# Substitutions in a minibinder against Polynucleobacter arsenate reductase

Target, arsenate reductase from Polynucleobacter: MITLYHNTKCKTSRDTLEILENSGEPHQVVLYLTTPPSEAELRHIIKATGGSVRDILRQKGTPFEELDLGNPQWSDEDLIGFMLQHPILMNRPIAINGNQGALCRPPEKILDLLS

Starting binder, 81 residues: SEAERERHNRRFERFGDFLIRMLERAMEEGEYKEVVEFGERMIAAFERMKASPALKRRYIRIVRRKLRAYKEEHAGEAEED

Modelled complex:
């Protein structure tokens, strides 16, 4: 079962979903801006995608600059807190298959998660 | 069951055809490294998927042929400099 954290307004996210839909792989789609991940879900996403909060932190089109999130003084715990308050800070799309995950930029990275 | 195997094979063919079309578009528009990596990911995915071995070999061969031609085309262009 693949979970895709999806944004319908993002071309990369739509292209990734198209690959997933055509694969016939069992999956579910989470519109994370409407149904934000819980803290437990976000920590799982971070771990599954490599353990780096900053690798899945979105900059453009978000409060990233306004909140000065590029400042290295912010701890991972601080950044997680900001992401829970501002789901738009999560980069997209992210695909999760059990304990494995990827930020699918480019979209074809989702092929690595197919069973 | 035979019906289940046929379903897997049909799914594989539809998805394989779809991915080959995507690769072809990438070859027209994409960067060299990205195209090669995409084709390599396709081969690995085809190896893991449920389908008859003959069907997998057929699709992997198609991708390898396209990647070889693509690499030769770009190697020739690089050598002109």
């Amino acid at each position: 079962m693949i979970t895709l954290y999806h944004n319908t307004k993002c071309k990369t996210s739509r292209d990734t979903l198209e690959i997933l839909e055509n694969s016939g792989e069992p999956h579910q789609v989470v519109l994370y801006l409407t149904t934000p991940p819980s803290e437990a879900e976000l920590r799982h996403i971070i771990k599954a995608t490599g353990g780096s909060v900053r690798d899945i932190l979105r900059q453009k089109g978000t409060p990233f600059e306004e909140l000065d999130l590029g400042n290295p003084q912010w701890s991972d715990e601080d950044l997680i807190g900001f992401m829970l308050q501002h789901p738009i800070l999560m980069n997209r799309p992210i695909a999760i298959n059990g304990n494995q995950g990827a930020l699918c930029r480019p979209p074809e990275k989702i092929l690595d998660l197919l069973s | 069951s035979e019906a289940e195997r046929e379903r897997h094979n049909r799914r594989f063919e539809r998805f394989g055809d779809f991915l080959i079309r995507m690769l072809e578009r990438a070859m027209e528009e994409g960067e060299y490294k990205e195209v090669v990596e995409f084709g390599e990911r396709m081969i690995a995915a085809f190896e893991r998927m449920k389908a008859s071995p003959a069907l997998k070999r057929r699709y992997i061969r198609i991708v390898r042929r396209k990647l070889r031609a693509y690499k030769e085309e770009h190697a020739g262009e690089a050598e002109e400099d």

The site on the target combined hydrophobic residues (Ile19, Leu111, Leu114) with polar Asn22 and Ser23 and several acidic side chains. From the binder's first helix, Phe15, Phe18, Leu19 and Met22 lay against this surface, and Arg11 paired with target Glu25. The second helix contributed Phe38, Arg41 and Arg48. All structures and binding outcomes here were computed, and none was measured experimentally. Each round applied substitutions to the running best, initially the starting binder. Residues belong to the binder unless marked as the target's.

Round 1. p.Phe18Ser left the design a far weaker predicted binder. In the first helix, Phe18 had rested against target Glu18, Ile19 and Asn22, whereas serine only grazed Asn22. The small polar side chain probably left uncovered a surface that the ring had buried.

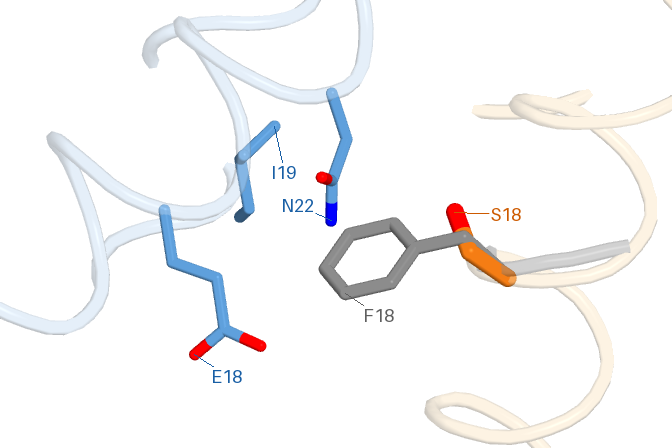
Close-up of p.Phe18Ser, with the old side chain in gray, the new one in orange, and target Glu18, Ile19 and Asn22 in blue. In every panel, a dashed line is a polar contact in that particular model; some don't hold up in repeat predictions, and the text doesn't count them.

Round 2. As long as p.Phe15Met was included, the binder was predicted to fall far short of the running best. Phe15 had spanned target Ile19, Asn22, Ser23, Leu111 and Leu114. Methionine lost Ile19 and Leu111 from that set, although binder Leu19 picked up target Ile19. Hydrophobicity alone seemed insufficient without the breadth and rigidity of the ring.

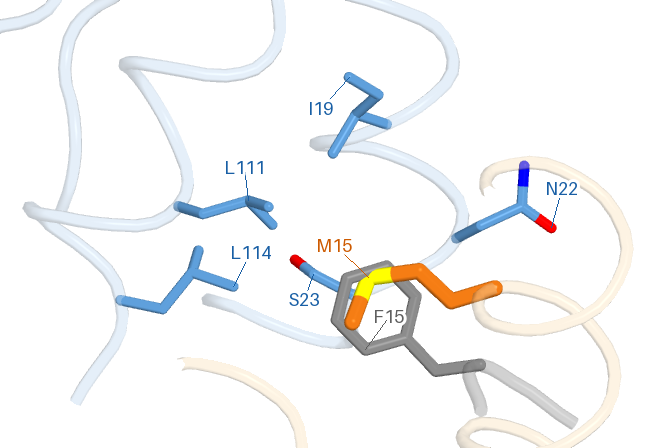
p.Phe15Met beside target Ile19, Asn22, Ser23, Leu111 and Leu114.

Round 3. p.Phe18Gln/p.Phe38Leu: a worse binder in the prediction. Gln18 kept only target Asn22, and Leu38, in the second helix, held target Glu108 but lost Leu111. Each substitution removed a hydrophobic contact, so either could have contributed.

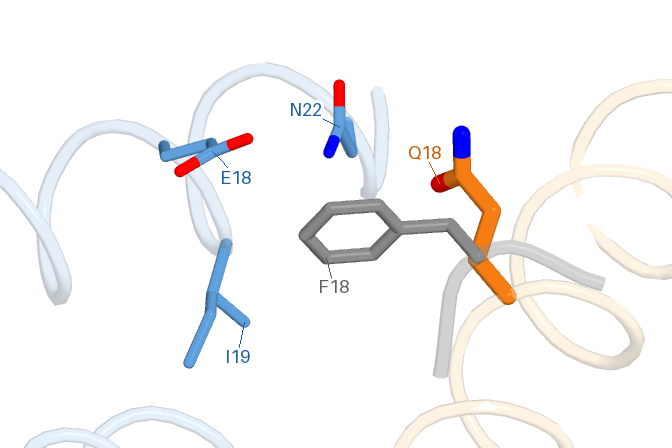
p.Phe18Gln beside target Glu18, Ile19 and Asn22.

Round 4. The p.Arg11Ser/p.Arg41Tyr change was roughly neutral for predicted binding. Ser11 gave up the salt bridge to target Glu25 and a hydrogen bond to the backbone of target Ser23. Tyr41 exchanged a salt bridge to target Asp112 for a hydrogen bond and added packing against target Leu111. Among other shifts, Arg25 paired with target Glu18, while Leu19 lost target Leu111. Gains and losses may have cancelled, and the pair was not kept.

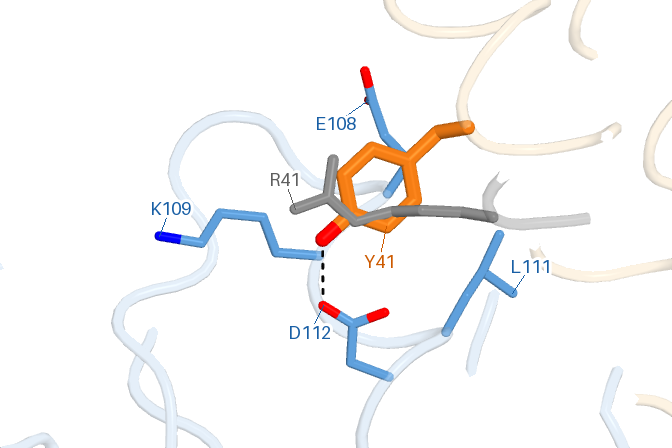
p.Arg41Tyr beside target Glu108, Lys109, Leu111 and Asp112.

Round 5. p.Phe15His/p.Phe38Tyr left the binder far weaker by computation. Both phenylalanines had touched target Leu111, and both were replaced by more polar rings. The variant could not be placed reliably on the target, so its contacts could not be read.

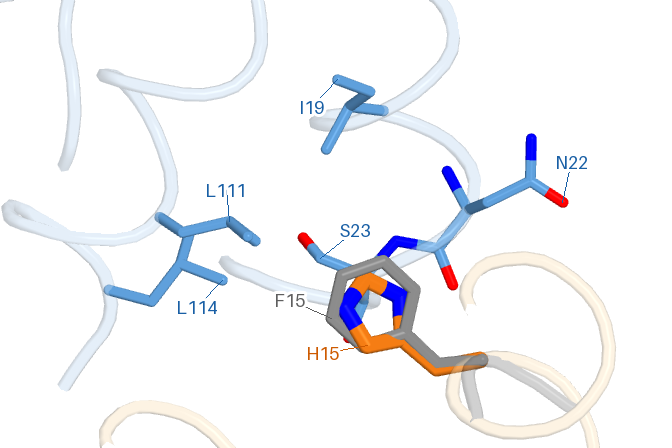
p.Phe15His overlaid on the earlier pose, with target Ile19, Asn22, Ser23, Leu111 and Leu114.

Round 6. With p.Phe15His alone, the binder was expected to underperform the running best by a wide margin. Its placement was again uncertain, showing that this substitution could do the damage without Tyr38. The smaller, polar imidazole was probably a poor partner for target Ile19, Leu111 and Leu114.

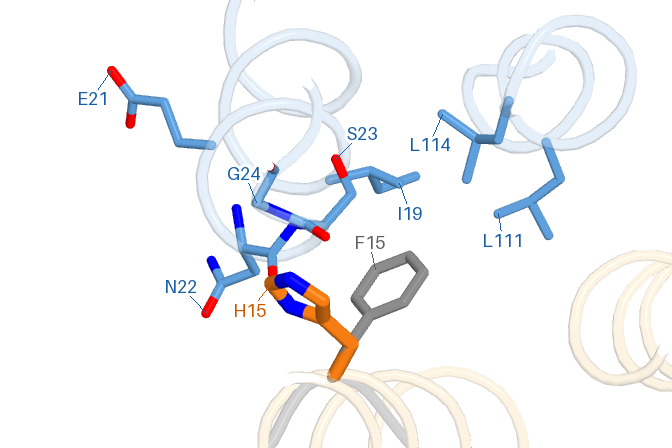
p.Phe15His overlaid on the earlier pose, with target residues including Ile19, Asn22, Leu111 and Leu114.

Round 7. p.Phe18Ile/p.Glu34Lys: a far worse predicted binder. Isoleucine, though hydrophobic, lost target Glu18 and Ile19 and retained only Asn22. Position 34, in the second helix, merely brushed target Glu108 with either charge. The contacts pointed to the missing ring, but the two substitutions were not tested separately.

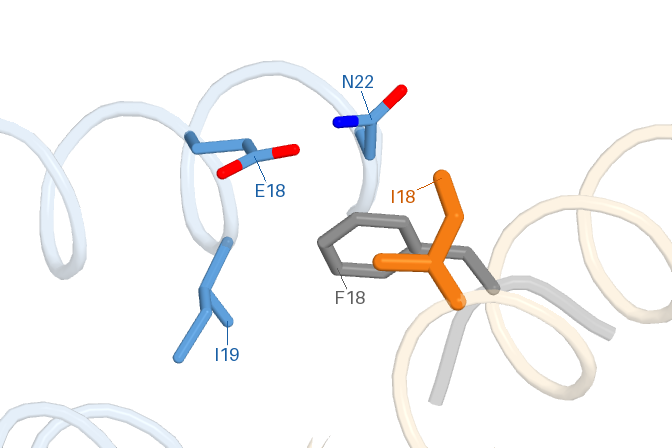
p.Phe18Ile with target Glu18, Ile19 and Asn22.

Round 8. The p.Phe15Ala/p.Phe38Leu change badly hurt modelled binding. Ala15 reached only target Ser23, and Leu38 scarcely met target Glu108. The binder shifted on the site, with Met22 losing target Ile19 and Arg41 losing its packing against target Glu108 and Lys109. One or both rings had apparently helped to seat the helices.

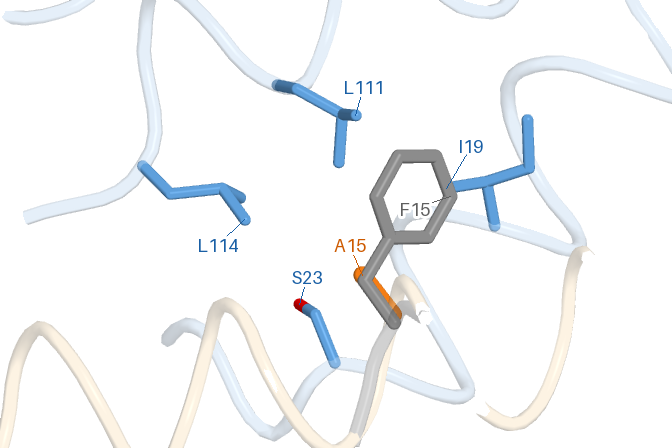
p.Phe15Ala, with the old binder overlaid on the new pose, beside target Ile19, Ser23, Leu111 and Leu114.

Round 9. p.Phe18Arg left the design a much weaker binder in the model. Arginine lay against target Asn22 but missed Glu18 and Ile19, and a new contact between Leu19 and target Ile19 did not compensate. No salt bridge formed with target Glu18, which suggested that a nearby opposite charge was of little use without suitable geometry.

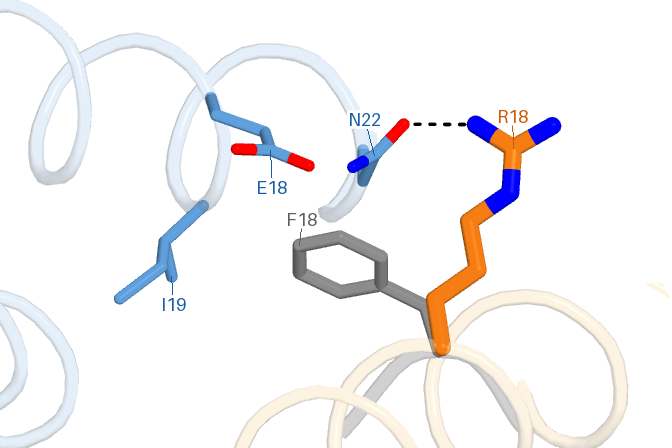
p.Phe18Arg beside target Glu18, Ile19 and Asn22.

Round 10. With p.Arg41Glu included, the binder was predicted to track the running best closely. The salt bridge to target Asp112 gave way to a close approach of like charges. However, Glu41 packed against target Glu108 and Leu111, and Arg25 gained a salt bridge to target Glu18, perhaps offsetting the cost. The starting binder remained the running best.

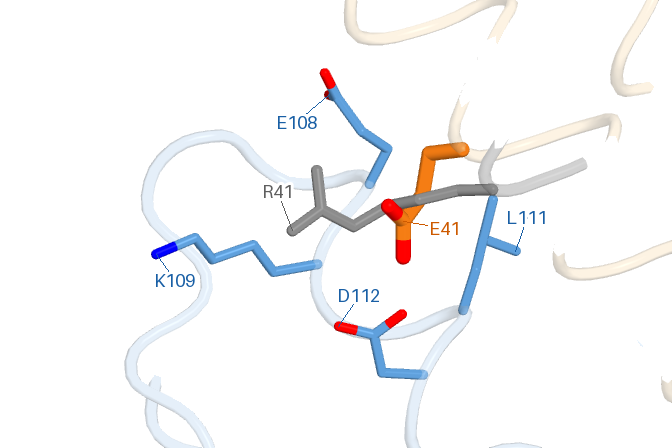
p.Arg41Glu with target Glu108, Lys109, Leu111 and Asp112.

Round 11. p.Met22Arg: a better predicted binder. Met22, in the first helix, had packed against target Ile19. Arginine preserved that contact and added salt bridges to target Asp15 and Glu108. Its aliphatic stem probably stood in for methionine while its charged tip reached the acidic rim. The substitution was carried forward in the new running best.

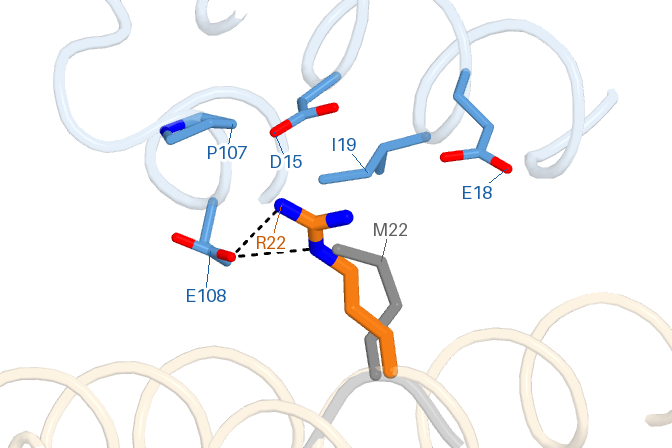
p.Met22Arg beside target Asp15, Glu18, Ile19, Pro107 and Glu108.

Round 12. The p.Glu47Arg change was about neutral for computed binding. Neither side chain at this second-helix position made lasting contact with the target, so extra positive charge seemed to offer little without a partner in reach. It was not kept.

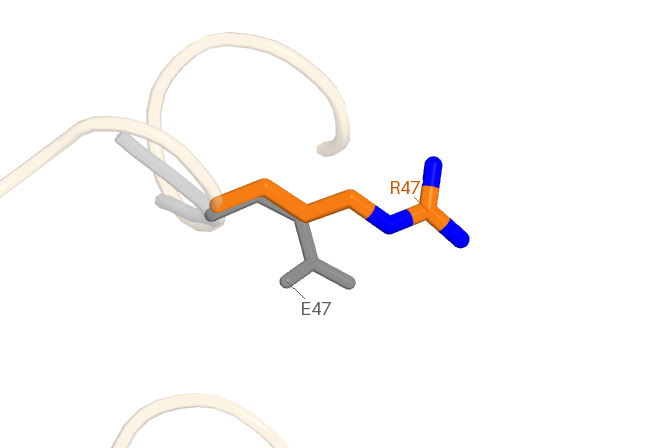
p.Glu47Arg, with no target residue close enough to be drawn.

Round 13. p.Ala26Arg/p.Ala45Leu left the design a stronger predicted binder. In the first helix, Ala26 had made no stable contact, whereas arginine formed a salt bridge with target Glu108. In the second, Ala45 had only skimmed target Leu111, whereas leucine packed against both Leu111 and Leu114. Arg48 also gained a hydrogen bond to the backbone of target Leu114. Charge pairing, fuller hydrophobic coverage or both could have accounted for the gain. The two substitutions joined Arg22 in the running best.

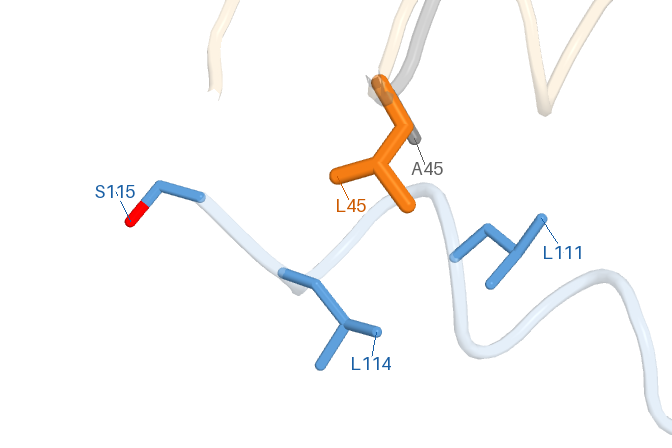
p.Ala45Leu beside target Leu111, Leu114 and Ser115.

Round 14. As long as p.Phe15Gln/p.Phe38His was included, the binder was expected to trail far behind the running best. No dependable arrangement of the complex emerged. Polar side chains had replaced two rings that met target Leu111, and the substitutions gained earlier evidently could not make up for this.

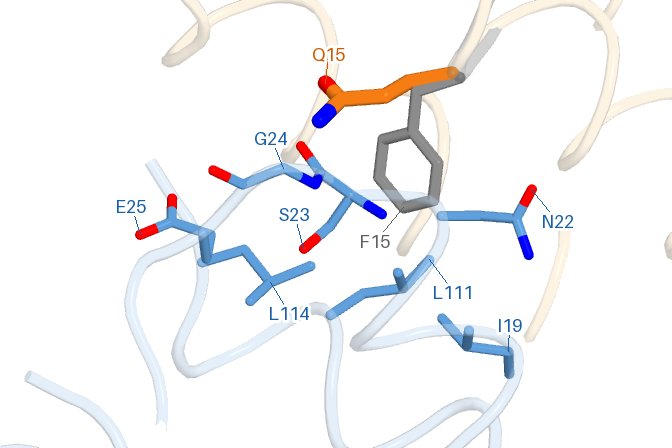
p.Phe15Gln overlaid on the earlier pose, with target residues including Ile19, Asn22, Ser23, Leu111 and Leu114.

Round 15. p.Phe38Tyr/p.Leu45Glu: a much worse binder by prediction. Tyr38 retained target Glu108 and Leu111, but Glu45 lost target Leu111 and kept only Leu114. Two other contacts of the running best also disappeared: Arg11 with the backbone of target Ser115, and Arg41 with target Leu111. A carboxylate beside the target's leucines was a plausible cause, though the tyrosine hydroxyl could not be excluded.

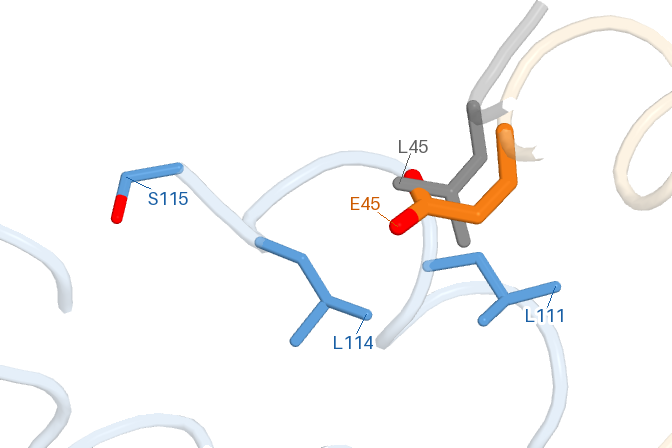
p.Leu45Glu with target Leu111, Leu114 and Ser115.

Round 16. The p.Arg26Asn/p.Met42Leu change hurt predicted binding. Asn26 offered target Glu108 a hydrogen bond in place of a salt bridge, while position 42, in the second helix, stayed in marginal contact with target Leu111. Arg11 and Arg41 lost the same contacts as in round 15. The missing charge may have mattered, but so may altered packing around Leu42.

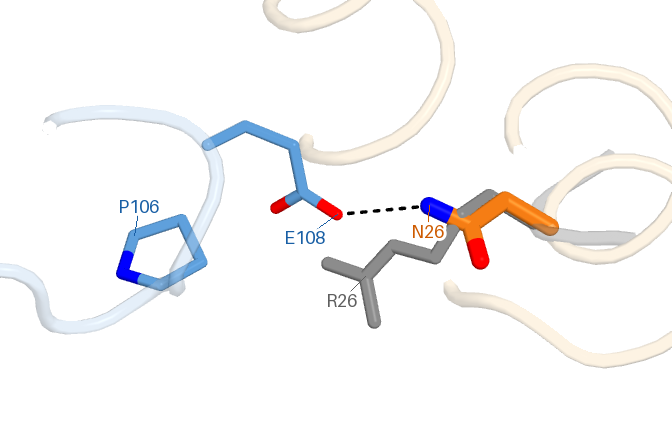
p.Arg26Asn beside target Pro106 and Glu108.

Round 17. p.Phe18Tyr/p.Phe38Trp left the binder weaker in the prediction. Both rings kept their former partners, and Trp38 additionally reached target Ile19. Meanwhile, Arg22 traded its salt bridge with target Asp15 for one with target Glu18. The larger rings may have crowded Arg22, but the contacts did not clearly explain the decline.

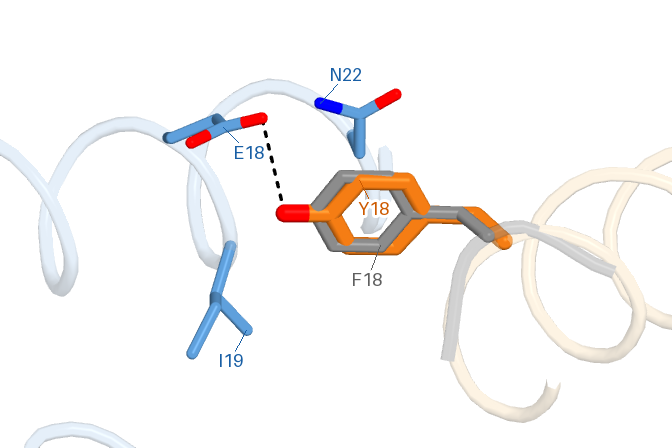
p.Phe18Tyr with target Glu18, Ile19 and Asn22.

The overall best design came from round 13 and carried p.Met22Arg/p.Ala26Arg/p.Ala45Leu. It was predicted to bind far better than the starting binder, and its interface was modelled with confidence.

Final binder: SEAERERHNRRFERFGDFLIRRLERRMEEGEYKEVVEFGERMIALFERMKASPALKRRYIRIVRRKLRAYKEEHAGEAEED

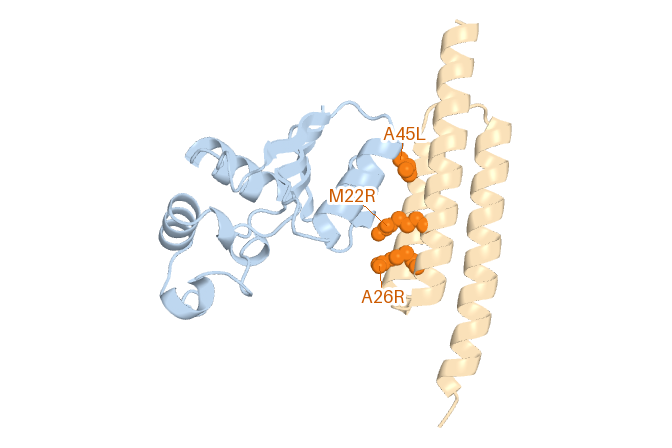
The whole final complex, with the target in pale blue, the binder in pale orange, and side chains that differ from the start as orange spheres.

Against this target, the predictions favored a hydrophobic center built on Phe15, spanning target Ile19, Leu111 and Leu114, and Phe18, covering target Glu18, Ile19 and Asn22. Phe38 and Leu45 extended the packing around target Leu111, although neither position was changed alone. At the rim, they favored long, positive side chains within reach of target Asp15 or Glu108: clearly Arg22, and possibly Arg26, which arrived together with Leu45. Positions 41 and 47 tolerated charge reversal, and Arg11 was dispensable at least alongside Tyr41. The predictions argued against small, polar or non-aromatic replacements at positions 15 and 18. With less certainty, because the substitutions came in pairs, they also disfavored an acid at position 45 and enlarged rings at 18 and 38.